Biochemist: The target is a phosphoesterase from Campylobacterota. Where does our nanobody sit on it?

Target: MNIGVISDTHDRVDFTREAVEKLKSFDIEILIHAGDIGEKVCRYLDGLDIPVIAVFGNTDSAHLLECCSRVNLQKQPYYFTIKNTTFKLMHQPYYLTPDTDIVIYGHLHKFECQKAKALFLNPGEVCAREKPRIESALLELESKNVTYIYKDLENDTWMEERVCA

Starting binder: QVQLQESGGGLVQAGGSLRLSCAASGRMSSDNSMGWYRQAPGKERELVATISYGGSIKYADSVRGRFTIARDNAKNTVYLQMNSLNPEDTAVYYCNAEERLPGGSVVLEYWGQGTQVTVSS

Co-folded model of the target and the binder:
């Protein structure tokens, strides 16, 4: 099972569409969003043909629940299990304990991946605010392999890098 | 955030009764089921009972006729009435919920932290 992971879209529907289309080329079955979504991006995600799991970020209001009814949108920390693999999803990194198999966070606008007692993953930023990159992650559920997938906006080129192997 | 909170465990004499409760907080789709699993020391976790949102029920053979599962959909709460308890029912009882996401076949599972049930002779 392939899972797409994004964060910090900040209403950049243009960049979010590019990231989601790239991730779908890897046959992802689920998209996870680690927060700071924006109303327009939430409406875009609501129209996807794949399930979307998300948390509110610090810039998101409860009004998002009126914008995107099909997105599985919850308050952080959000604990869930897929096929016997346990997840903790948050936006702000206030709950970074290894109490699940996979811990996903956002907020920092920085791609981070570390395998320890848990897999810790920040997929970076889609909004390209801190650097000229549309950032995302591909997560293979069974192997816990992570691929950093980003578009370099200076070169208009997609790059792929296996990380935390 | 979806959280499952168990209550009602404890110590009871053989032949006695207990009632377990589990409340789900947060939002789940109506395409869900809730239930109970148990794990005795040195054994694998096993199904006890499940009930779907629509009221479809399954029991493990070992509890059939002694345990009754029920659910209050308005409160997202599941109950397990345990009668005629015996020492072999001694275990940690875990609340479980399963939710099918819209637009696919993906199922999310949620687990409680467990409540101890001890049946003394």
């Amino acid at each position: 099972m392939n899972i797409g992971v994004i964060s910090d879209t900040h209403d950049r529907v243009d960049f979010t569409r590019e990231a989601v289309e790239k991730l779908k080329s890897f046959d992802i079955e689920i998209l996870i969003h680690a927060g700071d979504i924006g109303e327009k991006v939430c409406r875009y995600l609501d129209g996807l043909d794949i399930p979307v799991i998300a948390v509110f970020g610090n810039t998101d209001s409860a009004h998002l629940l009126e914008c995107c009814s099909r997105v599985n949108l919850q308050k952080q920390p959000y604990y869930f299990t897929i096929k016997n693999t346990t997840f903790k999803l948050m936006h702000q990194p206030y709950y970074l304990t290894p109490d699940t198999d996979i811990v996903i966070y956002g907020h920092l606008h920085k791609f981070e991946c570390q395998k320890a007692k848990a897999l810790f993953l920040n997929p970076g930023e889609v909004c390209a605010r801190e650097k000229p990159r549309i950032e995302s992650a591909l997560l293979e559920l069974e192997s816990k392999n992570v691929t950093y997938i980003y578009k370099d906006l200076e070169n208009d080129t997609w790059m792929e890098e296996r990380v935390c192997a | 955030q979806v959280q499952l909170q168990e209550s009602g465990g404890g110590l009871v004499q053989a032949g006695g009764s207990l009632r377990l409760s589990c409340a789900a907080s947060g939002r789940m789709s109506s395409d869900n089921s809730m239930g109970w699993y148990r794990q005795a020391p040195g054994k694998e976790r096993e199904l006890v009972a499940t009930i779907s949102y629509g009221g479809s029920i399954k029991y493990a053979d070992s509890v059939r006729g002694r345990f009754t599962i029920a659910r209050d959909n308005a409160k997202n709460t599941v109950y397990l009435q345990m009668n005629s308890l015996n020492p072999e029912d001694t275990a940690v009882y875990y609340c479980n919920a399963e939710e099918r996401l819209p637009g696919g076949s993906v199922v999310l599972e949620y687990w409680g932290q467990g409540t101890q049930v001890t049946v003394s002779s």

Structural biologist: On a patch of strands and loops, with CDR3 against target Pro51, Ile53 and Tyr78 through Ile82, and CDR1 near target Gln74. Numbering is sequential along each chain, not an antibody scheme. All structures and binding outcomes here are computed predictions, not assay measurements.

Biochemist: In CDR3, Leu101 rests on target Pro51, Ile53 and Asn72, while Glu109 pairs backbones with target Thr81. Does L101Q/E109Q raise, lower or preserve binding?

Structural biologist: It raises predicted binding and becomes the working design. Gln101 keeps Pro51 and hydrogen-bonds to Asn72; Gln109 keeps the backbone bond and adds packing on Thr81. Either substitution could be responsible.

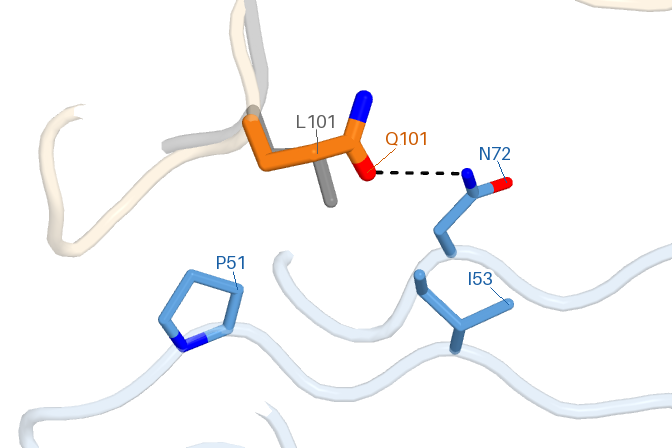
L101Q by Pro51, Ile53 and Asn72, with the old side chain gray, the new orange and target residues blue. These views use one predicted model apiece and draw its polar contacts as dashes; the text counts only contacts that most of the models share.

Biochemist: How would you categorise Q109H, at that contact with target Thr81?

Structural biologist: Strongly affinity-reducing, as modelled. The backbone bond survives but the packing goes, so the ring may fit poorly, though that hardly explains so large a drop.

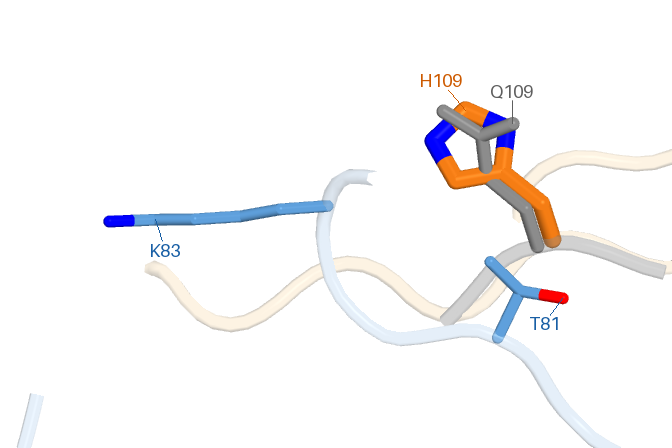
Q109H near target Thr81 and Lys83.

Biochemist: Rate Q101M/V106N. Gln101 bonds to target Asn72, and CDR3's Val106 lies against target Ile30 and Pro51.

Structural biologist: Very harmful, most likely. No reliable pose emerges. Asparagine may suit that nonpolar patch badly, but its effect isn't isolated.

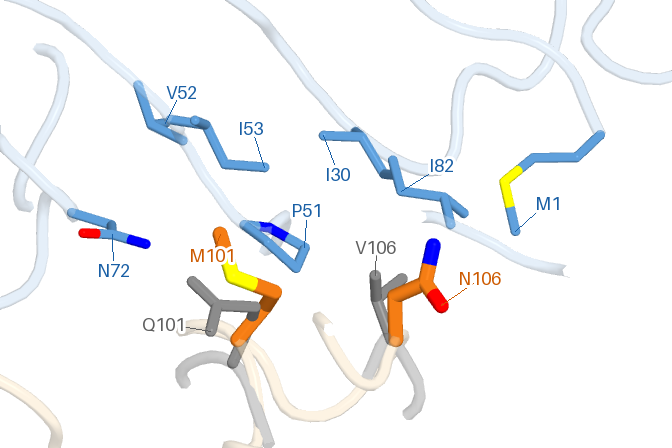
Q101M/V106N overlaid on the earlier pose, near target Ile30, Pro51 and Asn72.

Biochemist: CDR1's Arg27 bonds to target Leu73 and Gln74, Gln101 to target Asn72, and CDR3's Leu108 covers target Ile53, Phe80 and Ile82. Does R27W/Q101R/L108I undermine that?

Structural biologist: Yes, severely, in the prediction. The binder's placement becomes uncertain, leaving no contacts to separate the three effects.

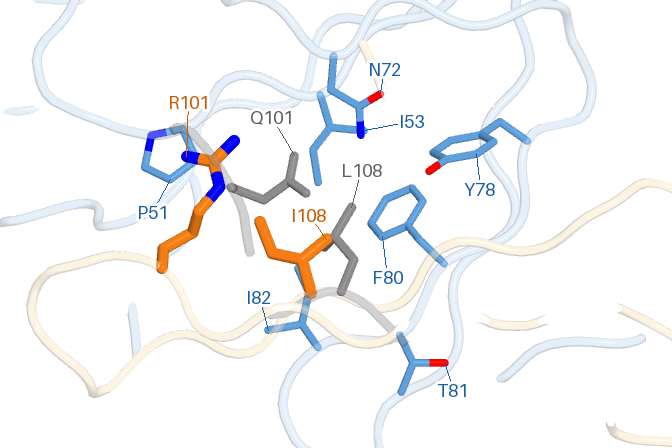
L108I and Q101R near target Ile53, Asn72 and Phe80.

Biochemist: Is G104M/V106I worth pursuing? In CDR3, Gly104 grazes target Pro51, and Val106 meets target Ile30 and Pro51.

Structural biologist: No, it is expected to bind far worse, and its pose is unresolved. Added bulk might crowd the loop, or the turn might need glycine's flexibility.

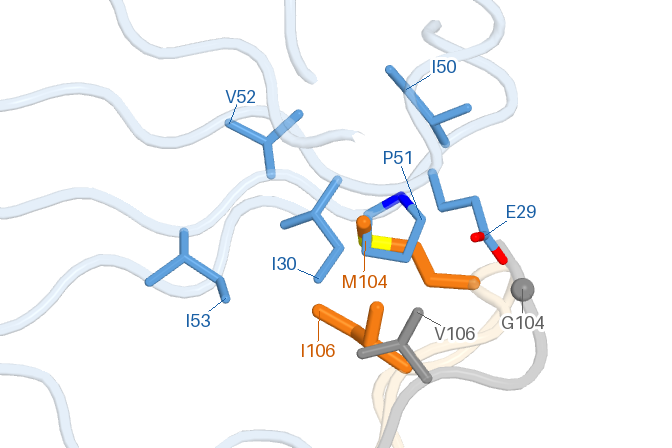
G104M/V106I overlaid on the earlier pose, near target Ile30 and Pro51.

Biochemist: Consider S29F, where CDR1's serine makes no consistent contact. What happens to binding?

Structural biologist: Predicted binding rises, and this candidate becomes the working design. Phe29 lies against target Arg70 and Asn72, probably covering surface that serine is too small to reach.

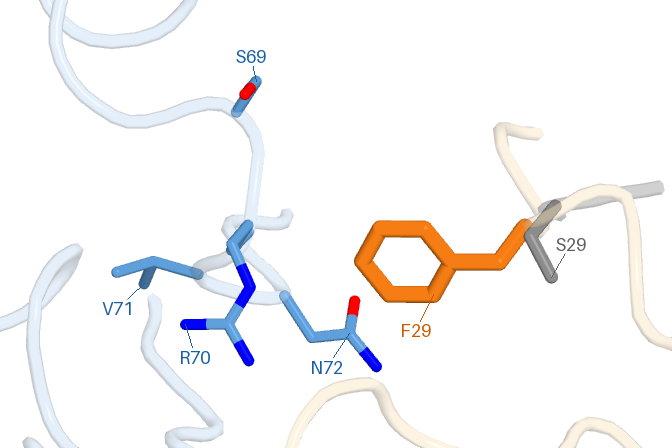
S29F near target Arg70, Val71 and Asn72.

Biochemist: Val106 now touches target Glu29, Ile30 and Pro51. How do you classify V106R?

Structural biologist: As sharply reducing computed affinity, with no dependable pose. Despite the nearby glutamate, a long charged side chain seems unsuited to this largely nonpolar spot.

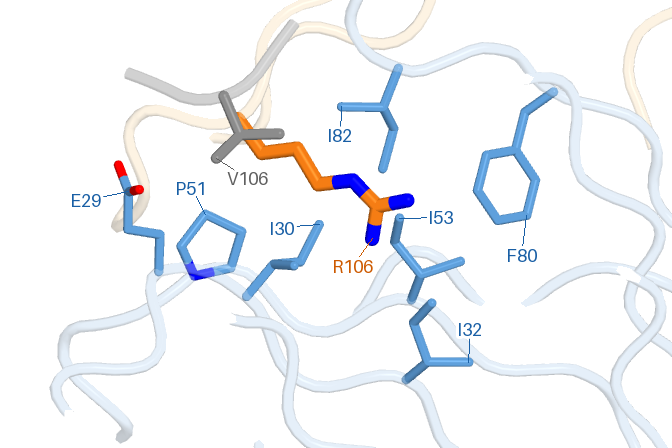
V106R overlaid on the earlier pose, near target Glu29, Ile30 and Pro51.

Biochemist: Rate G103K/V106W/L108M. CDR3's Gly103 skims target Asp49 through Pro51 and Arg70, while Val106 and Leu108 cover their nonpolar patches.

Structural biologist: Most likely very harmful. The binder cannot be placed reliably. Tryptophan may be too large, though any of the three could contribute.

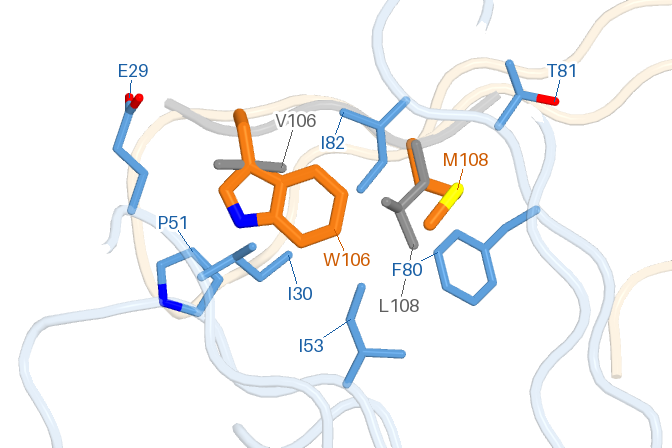
V106W and L108M overlaid on the earlier pose, near target Ile30, Pro51 and Phe80.

Biochemist: Does G103R/V107I/L108N undermine the working design? Gly103 makes only glancing contact, CDR3's Val107 brushes target Thr81 and Ile82, and Leu108 sits on target Ile53, Phe80 and Ile82.

Structural biologist: Yes, predicted binding falls steeply and the pose is uncertain. Putting a polar amide on leucine's hydrophobic patch is one plausible cause.

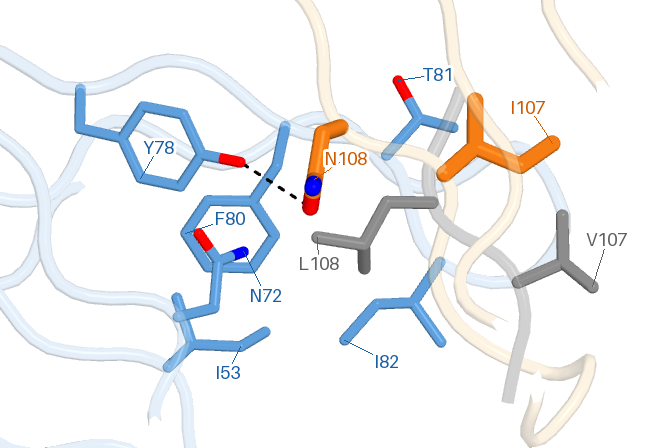
L108N and V107I near target Ile53, Phe80 and Ile82.

Biochemist: Is V107P alone worth pursuing, given valine's light contact with target Thr81 and Ile82?

Structural biologist: Not in this background: modelled binding is far worse, without a settled pose. Proline restricts the backbone, which may not suit the loop with its present neighbours.

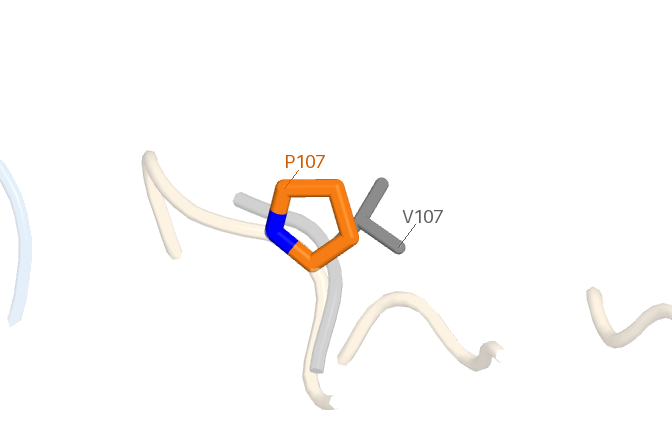
V107P overlaid on the earlier pose, with no target residue close enough to draw.

Biochemist: Consider G103R/Q109E. Gly103 skims the target loop around Asp49, and Gln109 pairs with target Thr81. Does binding shift?

Structural biologist: It is predicted to stay about the same, so the working design stands. Arg103 bonds to the backbone of target Gly47 and Leu48 and contacts Asp49, Ile50 and Arg70; Glu109 retains the backbone pairing. Repulsion from Arg70, or losing glutamine, may offset the gains.

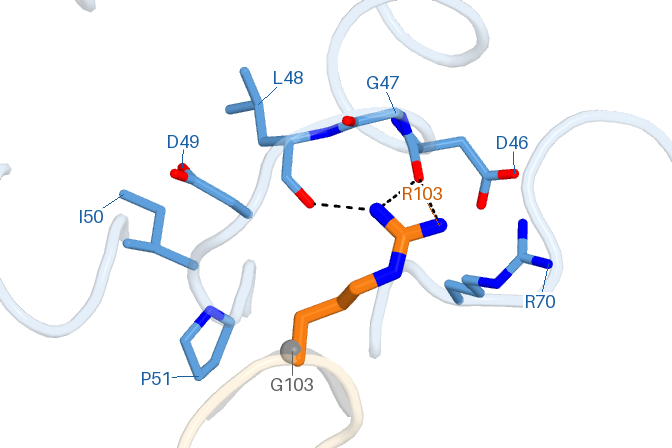
G103R near target Gly47, Leu48, Asp49 and Arg70.

Biochemist: Categorise P102S/G103R. CDR3's Pro102 leans on target Arg70, which Gly103 only grazes.

Structural biologist: Affinity-reducing, by prediction. Ser102 still contacts Arg70 and bonds to its backbone, Arg103 bonds to target Leu48's backbone, and Arg27 gains target Leu65. Lost proline rigidity or repulsion between Arg103 and Arg70 may outweigh those additions.

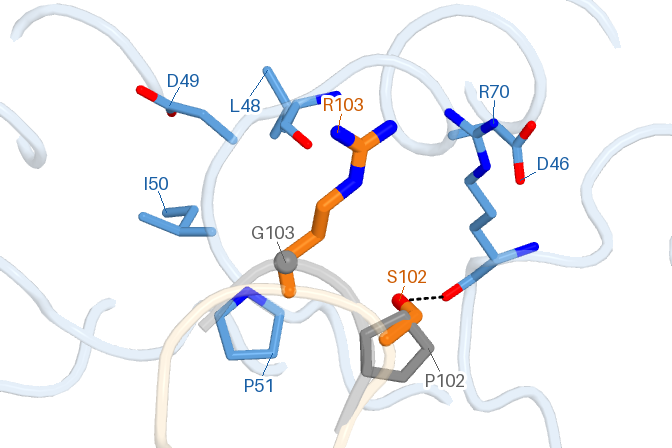
P102S/G103R near target Leu48, Asp49 and Arg70.

Biochemist: Gln101 meets target Pro51 and Asn72, Val107 remains peripheral, and CDR3's Tyr110 bonds to target Tyr78 and packs against it and Phe80. Does Q101L/V107P/Y110K undermine that?

Structural biologist: No, it improves predicted binding and becomes the working design. Leu101 regains target Ile53, Pro107 stays peripheral, and Lys110 rests on Tyr78. Framework Gln3 now engages target Tyr78 and Tyr79, and Arg27 bonds to target Leu65's backbone, while Val106 leaves target Ile30 and Pro51. The binder seems to resettle. Since proline alone hurts, its effect apparently depends on its partners.

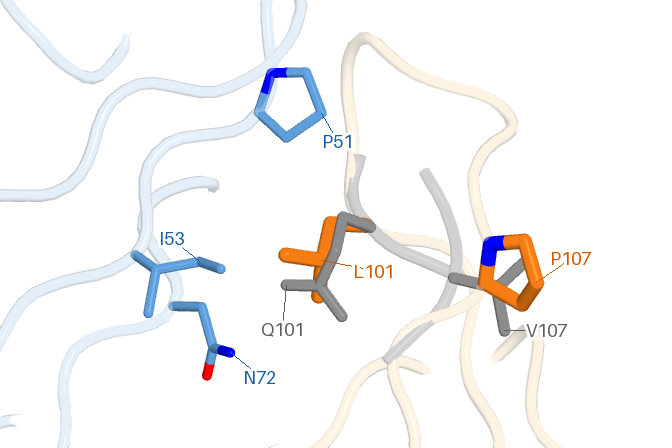
Q101L and V107P with target Pro51, Ile53 and Asn72.

Biochemist: Is G103I/G104L worth pursuing? Both glycines lie lightly against the target around Pro51.

Structural biologist: No, expected binding is far weaker, with no trustworthy pose. Position 103 can accommodate arginine, so suspicion falls on isoleucine's branching or the loss of Gly104.

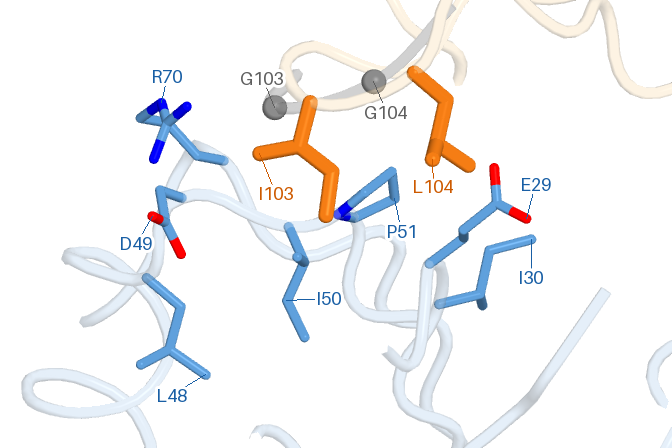
G103I/G104L overlaid on the earlier pose, near target Asp49, Pro51 and Arg70.

Biochemist: Consider G26H/R27M in CDR1. Gly26 brushes target Gln74, while Arg27 bonds to it and to the backbone of target Leu65, Cys68 and Val71. Does binding rise, fall or hold?

Structural biologist: It falls, as computed. His26 packs against Gln74 and Lys110 bonds to target Tyr78, but Met27 has no stable contact and Phe29 loses target Val71. Methionine's lack of side-chain hydrogen-bond donors probably contributes.

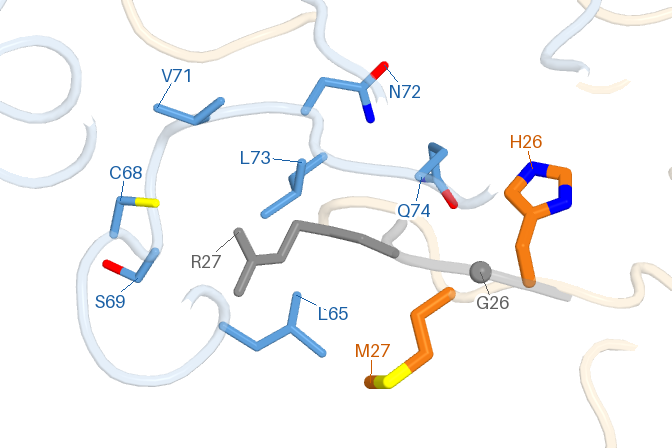
G26H/R27M near target Leu65, Cys68, Val71 and Gln74.

Biochemist: Which candidate is best overall?

Structural biologist: The one carrying S29F/V107P/E109Q/Y110K, with Leu101 restored. It is predicted to bind far better than the start, with a confidently modelled interface.

Final binder: QVQLQESGGGLVQAGGSLRLSCAASGRMFSDNSMGWYRQAPGKERELVATISYGGSIKYADSVRGRFTIARDNAKNTVYLQMNSLNPEDTAVYYCNAEERLPGGSVPLQKWGQGTQVTVSS

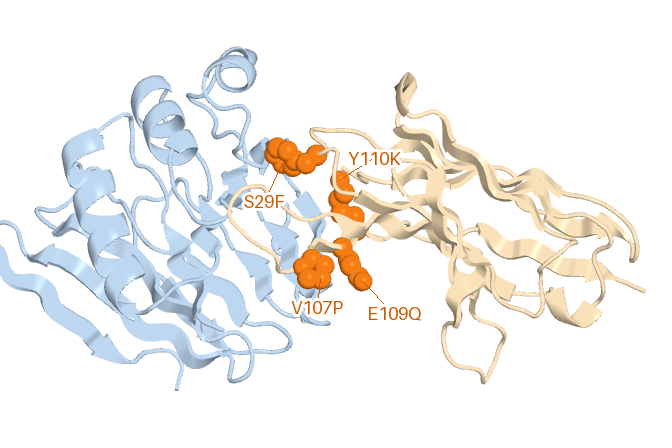
The final complex, with the target pale blue, the binder pale orange and side chains differing from the start as orange spheres.

Biochemist: So what does this target want from a binder?

Structural biologist: In CDR1, the predictions favor Arg27 donating hydrogen bonds to the target backbone and aromatic Phe29 covering target Arg70 through Asn72. In CDR3, they favor nonpolar Leu101 on target Pro51 and Ile53, though glutamine also serves, Pro102 on target Arg70, and hydrophobic Leu108 on target Phe80 and Ile82. Gln109 pairs backbones with target Thr81, while Lys110 and framework Gln3 meet target Tyr78.

They disfavor Arg106, His109, and Pro107 without its accompanying substitutions. Every candidate replacing Gly104, Val106 or Leu108 fares far worse, so keeping them is prudent, although most of that evidence comes from combined changes.